# Reshaping a minibinder against a Paenibacillus DNAase

The target, a DNAase from Paenibacillus: MKSLTQTGAGAPLLDTHIHLDRYSLSDQEAIVADIRHSEVQSIISVSMDLASCKRNLELSRLYGTMVRAAFGYHPEQPVPSSAETKAMLDWMEEHADDMIAVGEVGLPYYAKLEAESEGRSWDNRPYEYLLEQFILFAKKHHKPVILHAVYEDAETACRLLEKYGVTRAHFHWFKGSRDTLLRMAGNGYYISFTPDILYEDEIRKIARLYPDHLVMTETDGPWPFEGPFAGQMTHPRMTSAVAAAWAELQGVSVLAARERLYENAVRLYGL

The starting binder, 72 residues long: SERARRRLMNFYERLKLGILFGKMDEEELDRQVAAYAYQRRNDPGFTPELRARLARVARQFREIIRRRRESQ

The two are predicted to dock like this:
Amino acid sequence: MKSLTQTGAGAPLLDTHIHLDRYSLSDQEAIVADIRHSEVQSIISVSMDLASCKRNLELSRLYGTMVRAAFGYHPEQPVPSSAETKAMLDWMEEHADDMIAVGEVGLPYYAKLEAESEGRSWDNRPYEYLLEQFILFAKKHHKPVILHAVYEDAETACRLLEKYGVTRAHFHWFKGSRDTLLRMAGNGYYISFTPDILYEDEIRKIARLYPDHLVMTETDGPWPFEGPFAGQMTHPRMTSAVAAAWAELQGVSVLAARERLYENAVRLYGL
Amino acid sequence: SERARRRLMNFYERLKLGILFGKMDEEELDRQVAAYAYQRRNDPGFTPELRARLARVARQFREIIRRRRESQ
Repeated sequence: MKSLTQTGAGAPLLDTHIHLDRYSLSDQEAIVADIRHSEVQSIISVSMDLASCKRNLELSRLYGTMVRAAFGYHPEQPVPSSAETKAMLDWMEEHADDMIAVGEVGLPYYAKLEAESEGRSWDNRPYEYLLEQFILFAKKHHKPVILHAVYEDAETACRLLEKYGVTRAHFHWFKGSRDTLLRMAGNGYYISFTPDILYEDEIRKIARLYPDHLVMTETDGPWPFEGPFAGQMTHPRMTSAVAAAWAELQGVSVLAARERLYENAVRLYGL
Repeated sequence: SERARRRLMNFYERLKLGILFGKMDEEELDRQVAAYAYQRRNDPGFTPELRARLARVARQFREIIRRRRESQ
């Protein structure tokens, strides 16, 4: 427990990607109560679908600037019908001033991987069209986009962002090749690290390579983590350990790292 | 072993998504974990260490499901 929460001076922490509405109601209340008295200043709760958007809206109204809402449709589920898509975009239009970002949106890498491993063909085109609609919405309303887009899907996401000139993009918990990272960095896209930065070699390699002005921290809670976090409910306070691990990989002090990470999130999200 | 580790990480992502989408109760989690372990039973890369790791993470996922159910 002690290694996961650090007391000390420095810039506030931010959890830039969490599914707060997917915790139990009592855990939601406990988490917000904890962060009120902690180094974590704010969390961005991302949405799965329209029902999730409505829950996150209510959480943001209840908890103010401690809980910021992002609205979107998670790509790892079937593409909604045209009518459902319209209803969601209409609702988002009515609540554009209530969101900090469009998210979570993106491309269905893991659903595609599963289909292919079972010998099924996969058609990405409906998902790409849906993502285009979210990118255009974000452009219209001057909102960042929070993306689930890993590996080859990140290349597709880059192409779509470039097509519409959208530069305010956050590839959450990114995984992918060095070439993809260079393309993303050249476009000024942000990435974020979860608690797995303490033990996942793939993530640690990315942390060493990506420009320090384009990185942030997150938890993707309630997703469970291992290593020193094993057996613990995922909590925004874990971003303290993420920042410290990133500082180590950058060869800088924890205080300097915390300042950089905070400045990066403020720049992207207008906090 | 790296291939087996990557396969296990991908399985965790599928469990996470099922839980996040509300499609998974404790019985379905148990079925999926058991099916995974059965499919991998003769894979030397699915070592006792990775099996123990799967058991630990599955217990954490079960706890997430339980806590949501009890708070409804």

The site on the target was built mostly from loops. It offered nonpolar surface at Pro222, Trp223 and Pro224, further rings at His74, Tyr110 and His148, and many acidic side chains, including Glu76, Glu114, Glu200, Asp220 and Glu226. Target Arg22 supplied a positive charge. The binder met this surface with its first and third helices.

Each step below made one or two substitutions in the working design, meaning the best binder so far, and was judged against it. All structures and binding effects were computed rather than measured, so they may be mistaken.

## Step 1: Arg53Leu

Binder Arg53, in the third helix, formed salt bridges with target Glu200 and Glu226. When it became leucine, the prediction was essentially no change in binding.

Leu53 still rested against target Glu226, but both bridges were gone, and several nonpolar contacts shifted elsewhere. The charge pairs may have been worth little, as is common when water competes for them. The substitution was not kept.

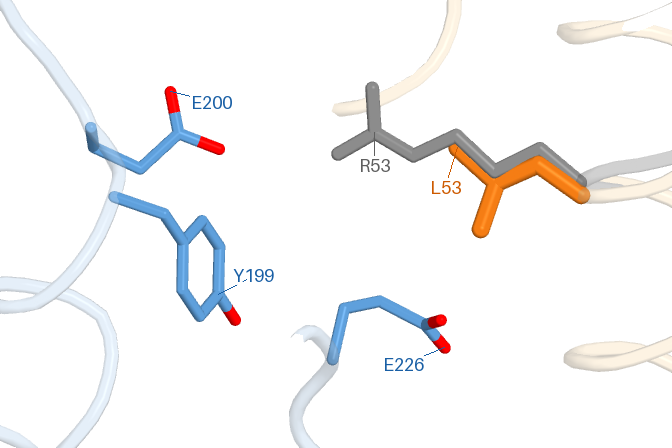
Arg53Leu, with the old side chain in gray, the new one in orange, and target Tyr199, Glu200 and Glu226 in blue. Dashes in these pictures mark polar contacts in a single prediction; the text counts only contacts that most of the models share.

## Step 2: Leu17Met and Arg53Lys

Binder Leu17, in the first helix, touched target Glu76, while binder Arg53 bridged target Glu200 and Glu226. Relative to the working design, methionine and lysine in their places did not appreciably alter the modelled association.

Met17 additionally reached target His74, and Lys53 retained the bridge to Glu200 but not to Glu226. Both exchanges conserved side-chain character, which may explain the even result. Neither was carried forward.

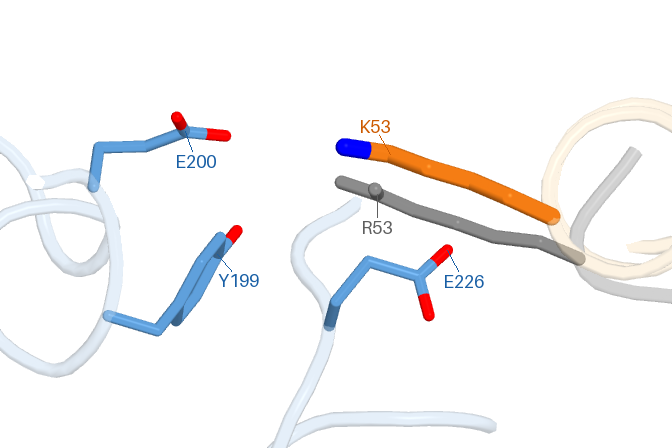
Arg53Lys beside target Tyr199, Glu200 and Glu226.

## Step 3: Ile19Ala

Binder Ile19, in the first helix, only grazed target Arg22. The computed consequence of trimming it to alanine was preserved binding.

Ala19 had no lasting contact with the target, and binder Leu20 and Phe21 lost or exchanged some partners. The isoleucine apparently contributed little, but with nothing gained it stayed.

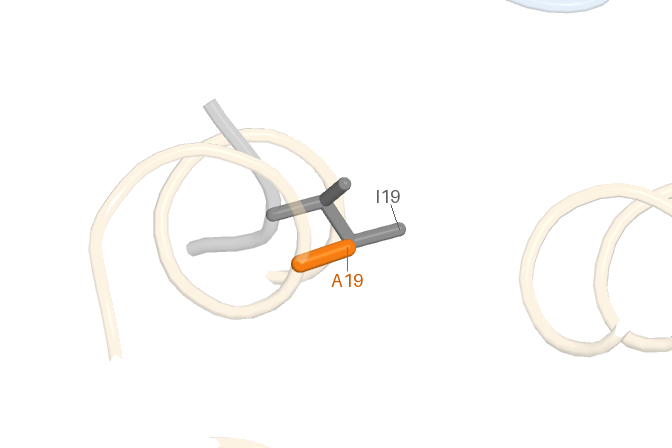
Ile19Ala, with no target residue near enough to be drawn.

## Step 4: Leu17Phe

Binder Leu17, whose partner was still target Glu76, was changed to phenylalanine. This variant showed a large gain in predicted affinity.

Phe17 lay against target His74, Tyr110 and His148 as well as Glu76. Nearby, binder Ile19 and Leu20 picked up target Trp223. A flat aromatic side chain probably suited this cluster of rings better than leucine or methionine had. Leu17Phe entered the working design.

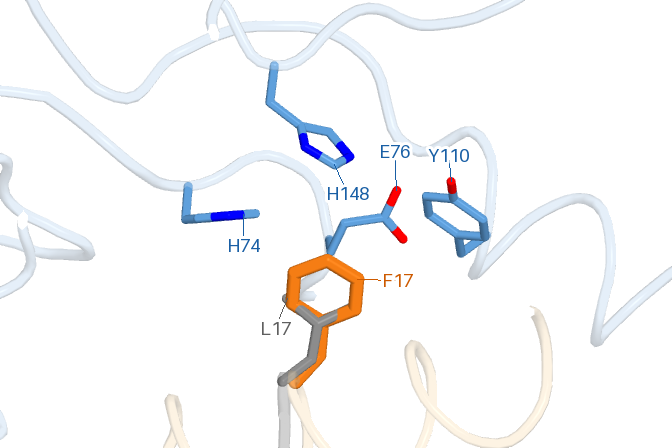
Leu17Phe among target His74, Glu76, Tyr110 and His148.

## Step 5: Leu20His and Ile64Val

Binder Leu20, in the first helix, nestled among target His19, Arg22, Met48, His74 and Trp223, with a backbone hydrogen bond to Arg22. Binder Ile64, in the third helix, leaned on target Pro222 and Trp223. Putting histidine and valine in their places lowered the expected affinity.

His20 kept the hydrogen bond but lost target His74, and the shorter Val64 only brushed its former partners. Either a polar ring at 20 or looser packing at 64 could have been responsible. Both were discarded.

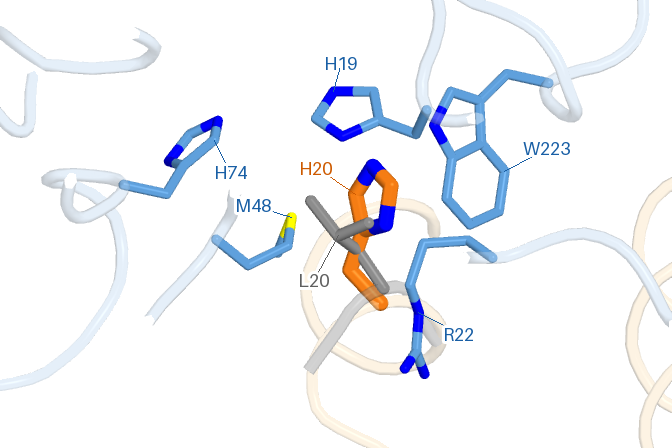
Leu20His with target His19, Arg22, Met48, His74 and Trp223.

## Step 6: Met9Phe and Lys16Phe

In the binder's first helix, Met9 made no consistent target contact, while Lys16 paired with target Asp220 and lay against Trp223. With phenylalanine at both positions, the variant was predicted to bind better than the working design.

Phe9 reached target Tyr110, Trp173, Lys175 and Trp223. Phe16 gave up the salt bridge and covered target Pro222 and Trp223. Burying more nonpolar surface plausibly outweighed the lost charge pair, although this step alone could not divide the credit. Both substitutions were kept.

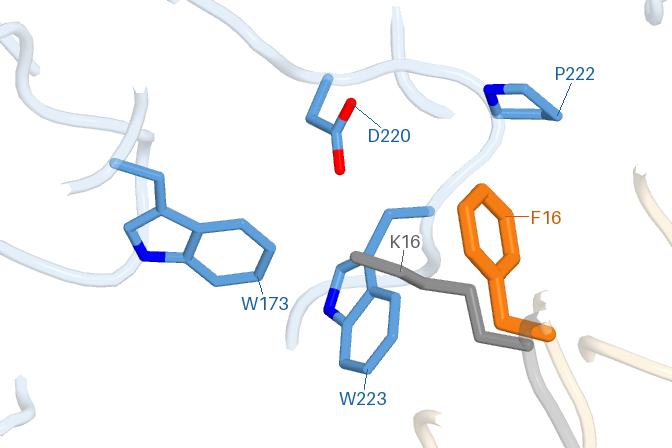
Lys16Phe near target Trp173, Asp220, Pro222 and Trp223.

## Step 7: Tyr12Leu and Arg14Met

Also in the first helix, binder Tyr12 touched target Trp223, and binder Arg14 formed a salt bridge with target Glu114. For leucine and methionine at these positions, the prediction was enhanced binding.

Leu12 stayed on target Trp223, while Met14 spread over target Tyr110, Ala111 and Glu114. Less polar side chains may have been cheaper to withdraw from water, but neither substitution was tested alone. Both joined the working design.

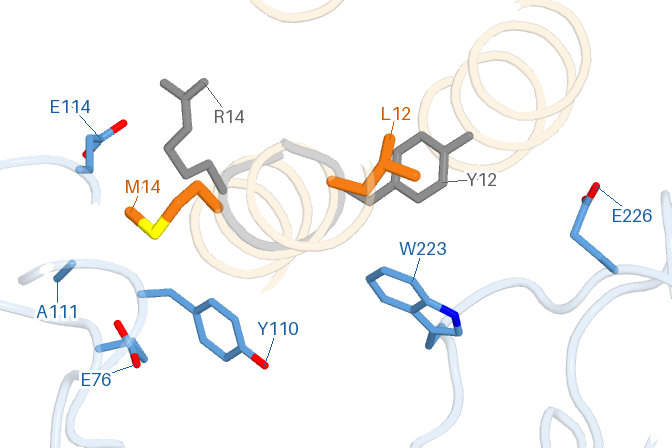
Arg14Met and Tyr12Leu with target Glu76, Tyr110, Ala111, Glu114, Trp223 and Glu226.

## Step 8: Leu20Glu and Gln60Arg

Binder Leu20 now contacted target His19, Arg22, Met48 and Pro222, and binder Gln60, in the third helix, met target Pro224 and Gly231. Relative to the working design, placing charges at both positions left the modelled association about the same.

Glu20 formed a salt bridge with target Arg22 and still touched Met48, but lost its other packing and the backbone hydrogen bond. Arg60 kept the glutamine's partners. The new bridge may have offset the losses. Neither substitution was retained.

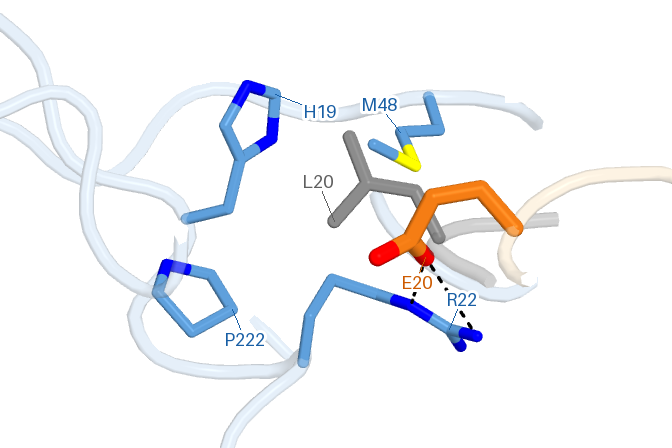
Leu20Glu beside target His19, Arg22, Met48 and Pro222.

## Step 9: Phe9Met

Binder Phe9, lying against target Tyr110, Trp173, Lys175 and Trp223, was returned to methionine. The predicted consequence was that binding held steady.

Met9 touched only target Trp223, so the ring's wider reach seemed to count for little. This pointed to Lys16Phe as the likely source of the gain in step 6, and showed how a reversion can untangle a pair. The working design kept Phe9.

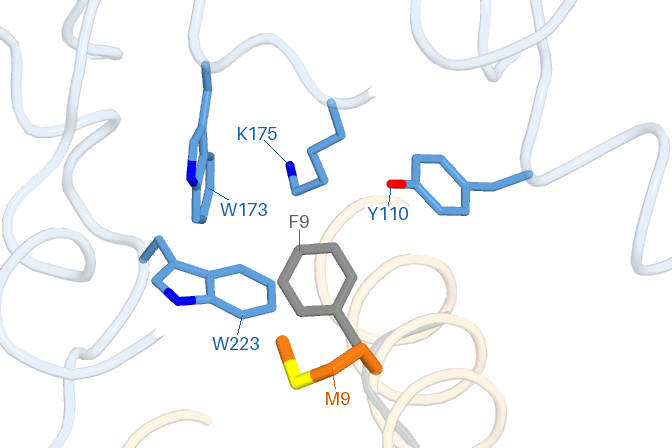
Phe9Met with target Tyr110, Trp173, Lys175 and Trp223.

## Step 10: Leu12Arg

Binder Leu12, which rested on target Trp223, was replaced by arginine. The variant showed a loss of predicted affinity.

Arg12 kept that contact and added a hydrogen bond to the backbone of target Pro224 and a salt bridge with target Glu226. However, binder Arg56 lost its own bridge to that glutamate, and binder Leu20 left target Met48 and Pro222. The new polar bonds perhaps failed to repay those losses and the cost of partly burying a charge. Leu12 stayed.

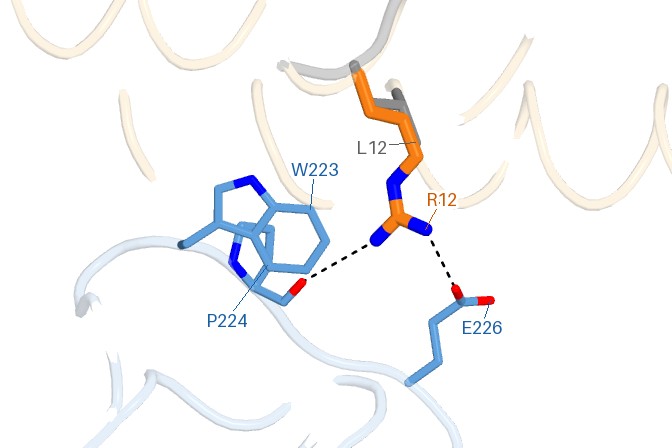
Leu12Arg near target Trp223, Pro224 and Glu226.

## Step 11: Phe16Val

Binder Phe16 covered target Pro222 and Trp223. Shrinking it to valine lowered the computed affinity.

Val16 reached only the tryptophan, and binder Phe17 lost touch with target His148. Being nonpolar was apparently not enough here, since a short, branched side chain could not span the same surface as the ring. Valine is also less comfortable in a helix. Phe16 was retained.

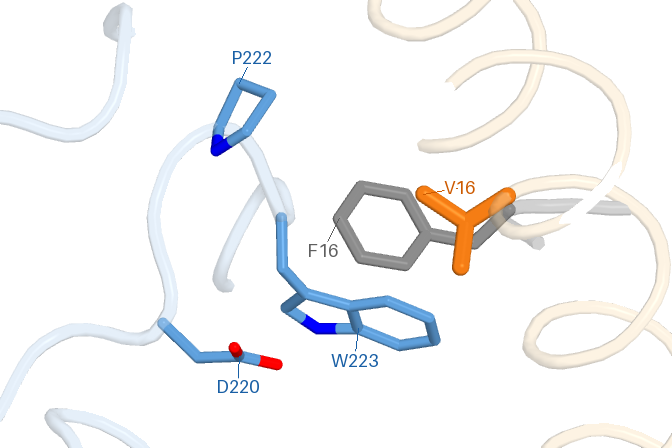
Phe16Val beside target Asp220, Pro222 and Trp223.

## Step 12: Met14Arg and Arg68Leu

Binder Met14 contacted target Tyr110, Ala111 and Glu114. Binder Arg68, in the third helix, lay against target Arg22 and hydrogen-bonded to its backbone, bringing like charges together. With arginine at 14 and leucine at 68, the variant was expected to bind about as well as the working design.

Arg14 kept the methionine's partners, formed salt bridges with target Glu76 and Glu114, and bonded to the Glu76 backbone. Leu68 touched target Arg22 and Tyr23, shedding both the hydrogen bond and the repulsion. The tie hinted that Tyr12Leu had mattered more in step 7, though opposing effects here could have cancelled. Neither substitution was adopted.

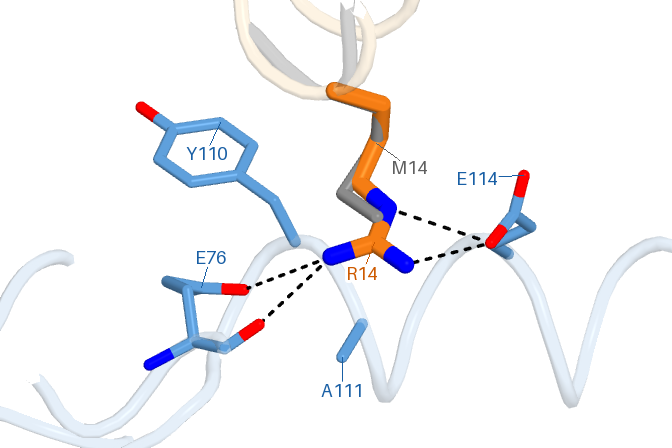
Met14Arg with target Glu76, Tyr110, Ala111 and Glu114.

## Step 13: Phe21Tyr

Binder Phe21, in the first helix, sat among target Met48, His74, Glu76 and Gln77. When a hydroxyl was added to make tyrosine, the prediction was no real effect on binding.

Tyr21 hydrogen-bonded to the backbones of target Glu76 and Gln77 but lost His74. Those bonds may simply have replaced bonds to water. Phe21 remained.

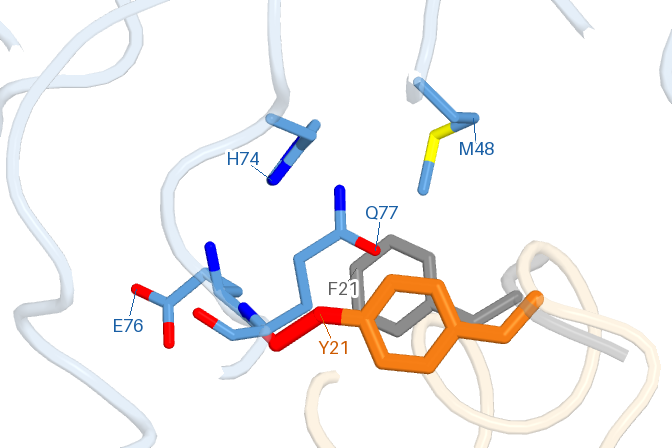
Phe21Tyr among target Met48, His74, Glu76 and Gln77.

## Step 14: Leu20Trp and Val57Ala

Binder Leu20 fitted against target His19, Arg22, Met48 and Pro222, whereas binder Val57, in the third helix, just skimmed target Pro224 and Glu226. Relative to the working design, tryptophan and alanine at these positions greatly weakened the modelled association.

Trp20 kept the leucine's partners, and Ala57 remained marginal. Elsewhere, binder Phe17, Phe21 and Ile64 lost target His148, His74 and Pro222, respectively. The bulky indole may have pushed its neighbours out of place, although a contribution from Val57Ala could not be excluded. Both were dropped.

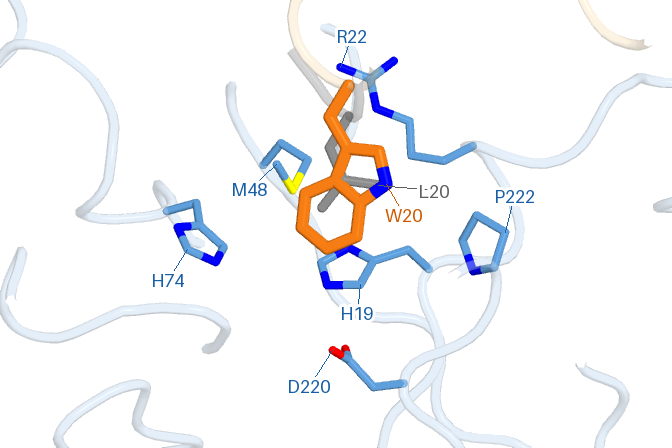
Leu20Trp with target His19, Arg22, Met48, His74, Asp220 and Pro222.

## Step 15: Arg53Val and Arg68Leu

Binder Arg53 paired with target Glu200 and touched Glu226, while binder Arg68 still adjoined target Arg22. The computed consequence of making both nonpolar was much the same binding.

Val53 lost the salt bridge but stayed on target Glu226, and Leu68 again met target Arg22 and Tyr23. In line with earlier steps, neither charge appeared essential. The working design was unchanged.

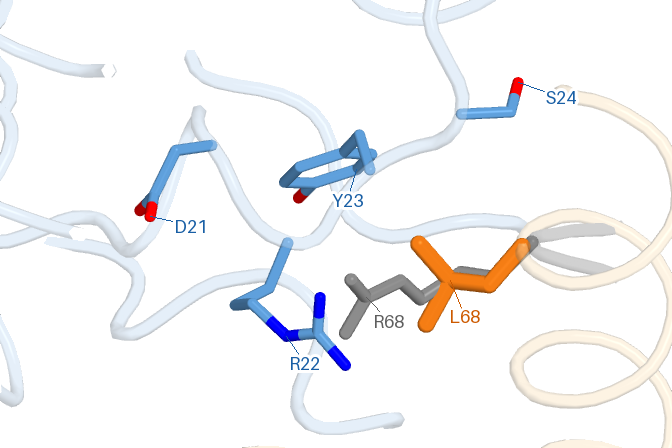
Arg68Leu near target Asp21, Arg22, Tyr23 and Ser24.

## Step 16: Arg5Tyr and Phe17His

Binder Arg5, early in the first helix, formed a salt bridge with target Glu200, and binder Phe17 contacted target His74, Glu76, Tyr110 and His148. The variant with tyrosine and histidine in their places came out roughly level in predicted affinity.

Tyr5 lay against target Glu200 and hydrogen-bonded to it. His17 kept only target Glu76 and Tyr110, and binder Met14 and Leu20 also lost some packing. These thinner contacts did not readily explain the tie. Histidine may have preserved the benefit of a flat ring, or Tyr5 may have compensated. Neither was kept.

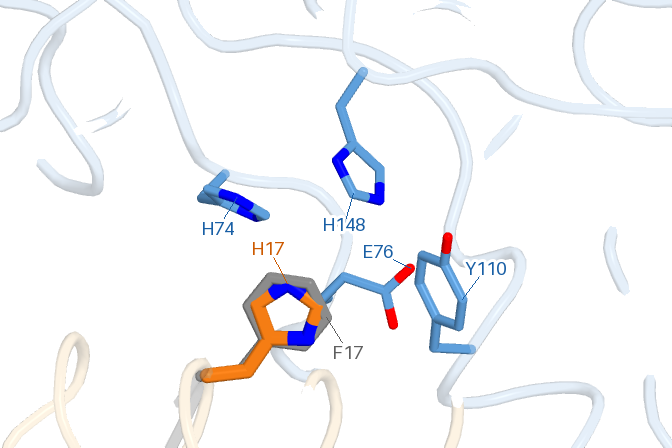
Phe17His among target His74, Glu76, Tyr110 and His148.

## The resulting design and what the target wants

The best design overall was the one from step 7: SERARRRLFNFLEMLFFGILFGKMDEEELDRQVAAYAYQRRNDPGFTPELRARLARVARQFREIIRRRRESQ

It carried Met9Phe, Tyr12Leu, Arg14Met, Lys16Phe and Leu17Phe. It was predicted to bind far better than the starting binder, and its interface was modelled with confidence.

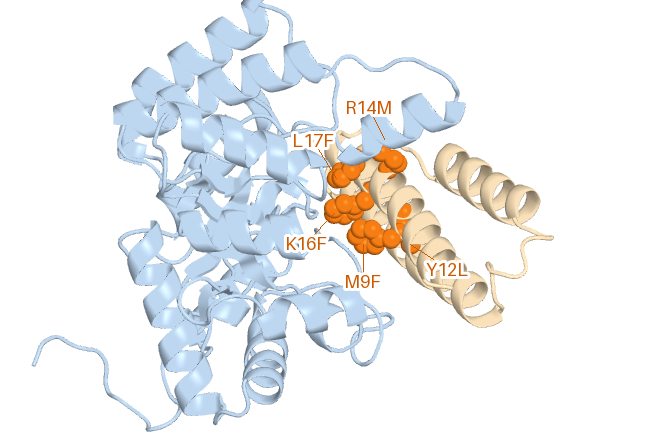
The final complex, with the target in pale blue, the binder in pale orange, and side chains that differ from the start as orange spheres.

The predictions favored a largely nonpolar face on the binder's first helix, despite the site's many acids. The clearest preferences were for an aromatic ring at binder position 17, against target His74, Tyr110 and His148, and a large nonpolar side chain such as phenylalanine at 16, across target Pro222 and Trp223. Leucine suited binder positions 12 and 20, and either phenylalanine or tyrosine served at 21. Positions 9 and 53 were more permissive, as 14 and 68 appeared to be in paired substitutions.

The predictions argued against arginine at binder position 12 and a small side chain like valine at 16. Less certainly, because each came with a second substitution, they disfavored histidine or tryptophan at 20. New salt bridges and hydrogen bonds were not enough to raise predicted affinity, which responded best to well-sized nonpolar side chains set against the target's rings.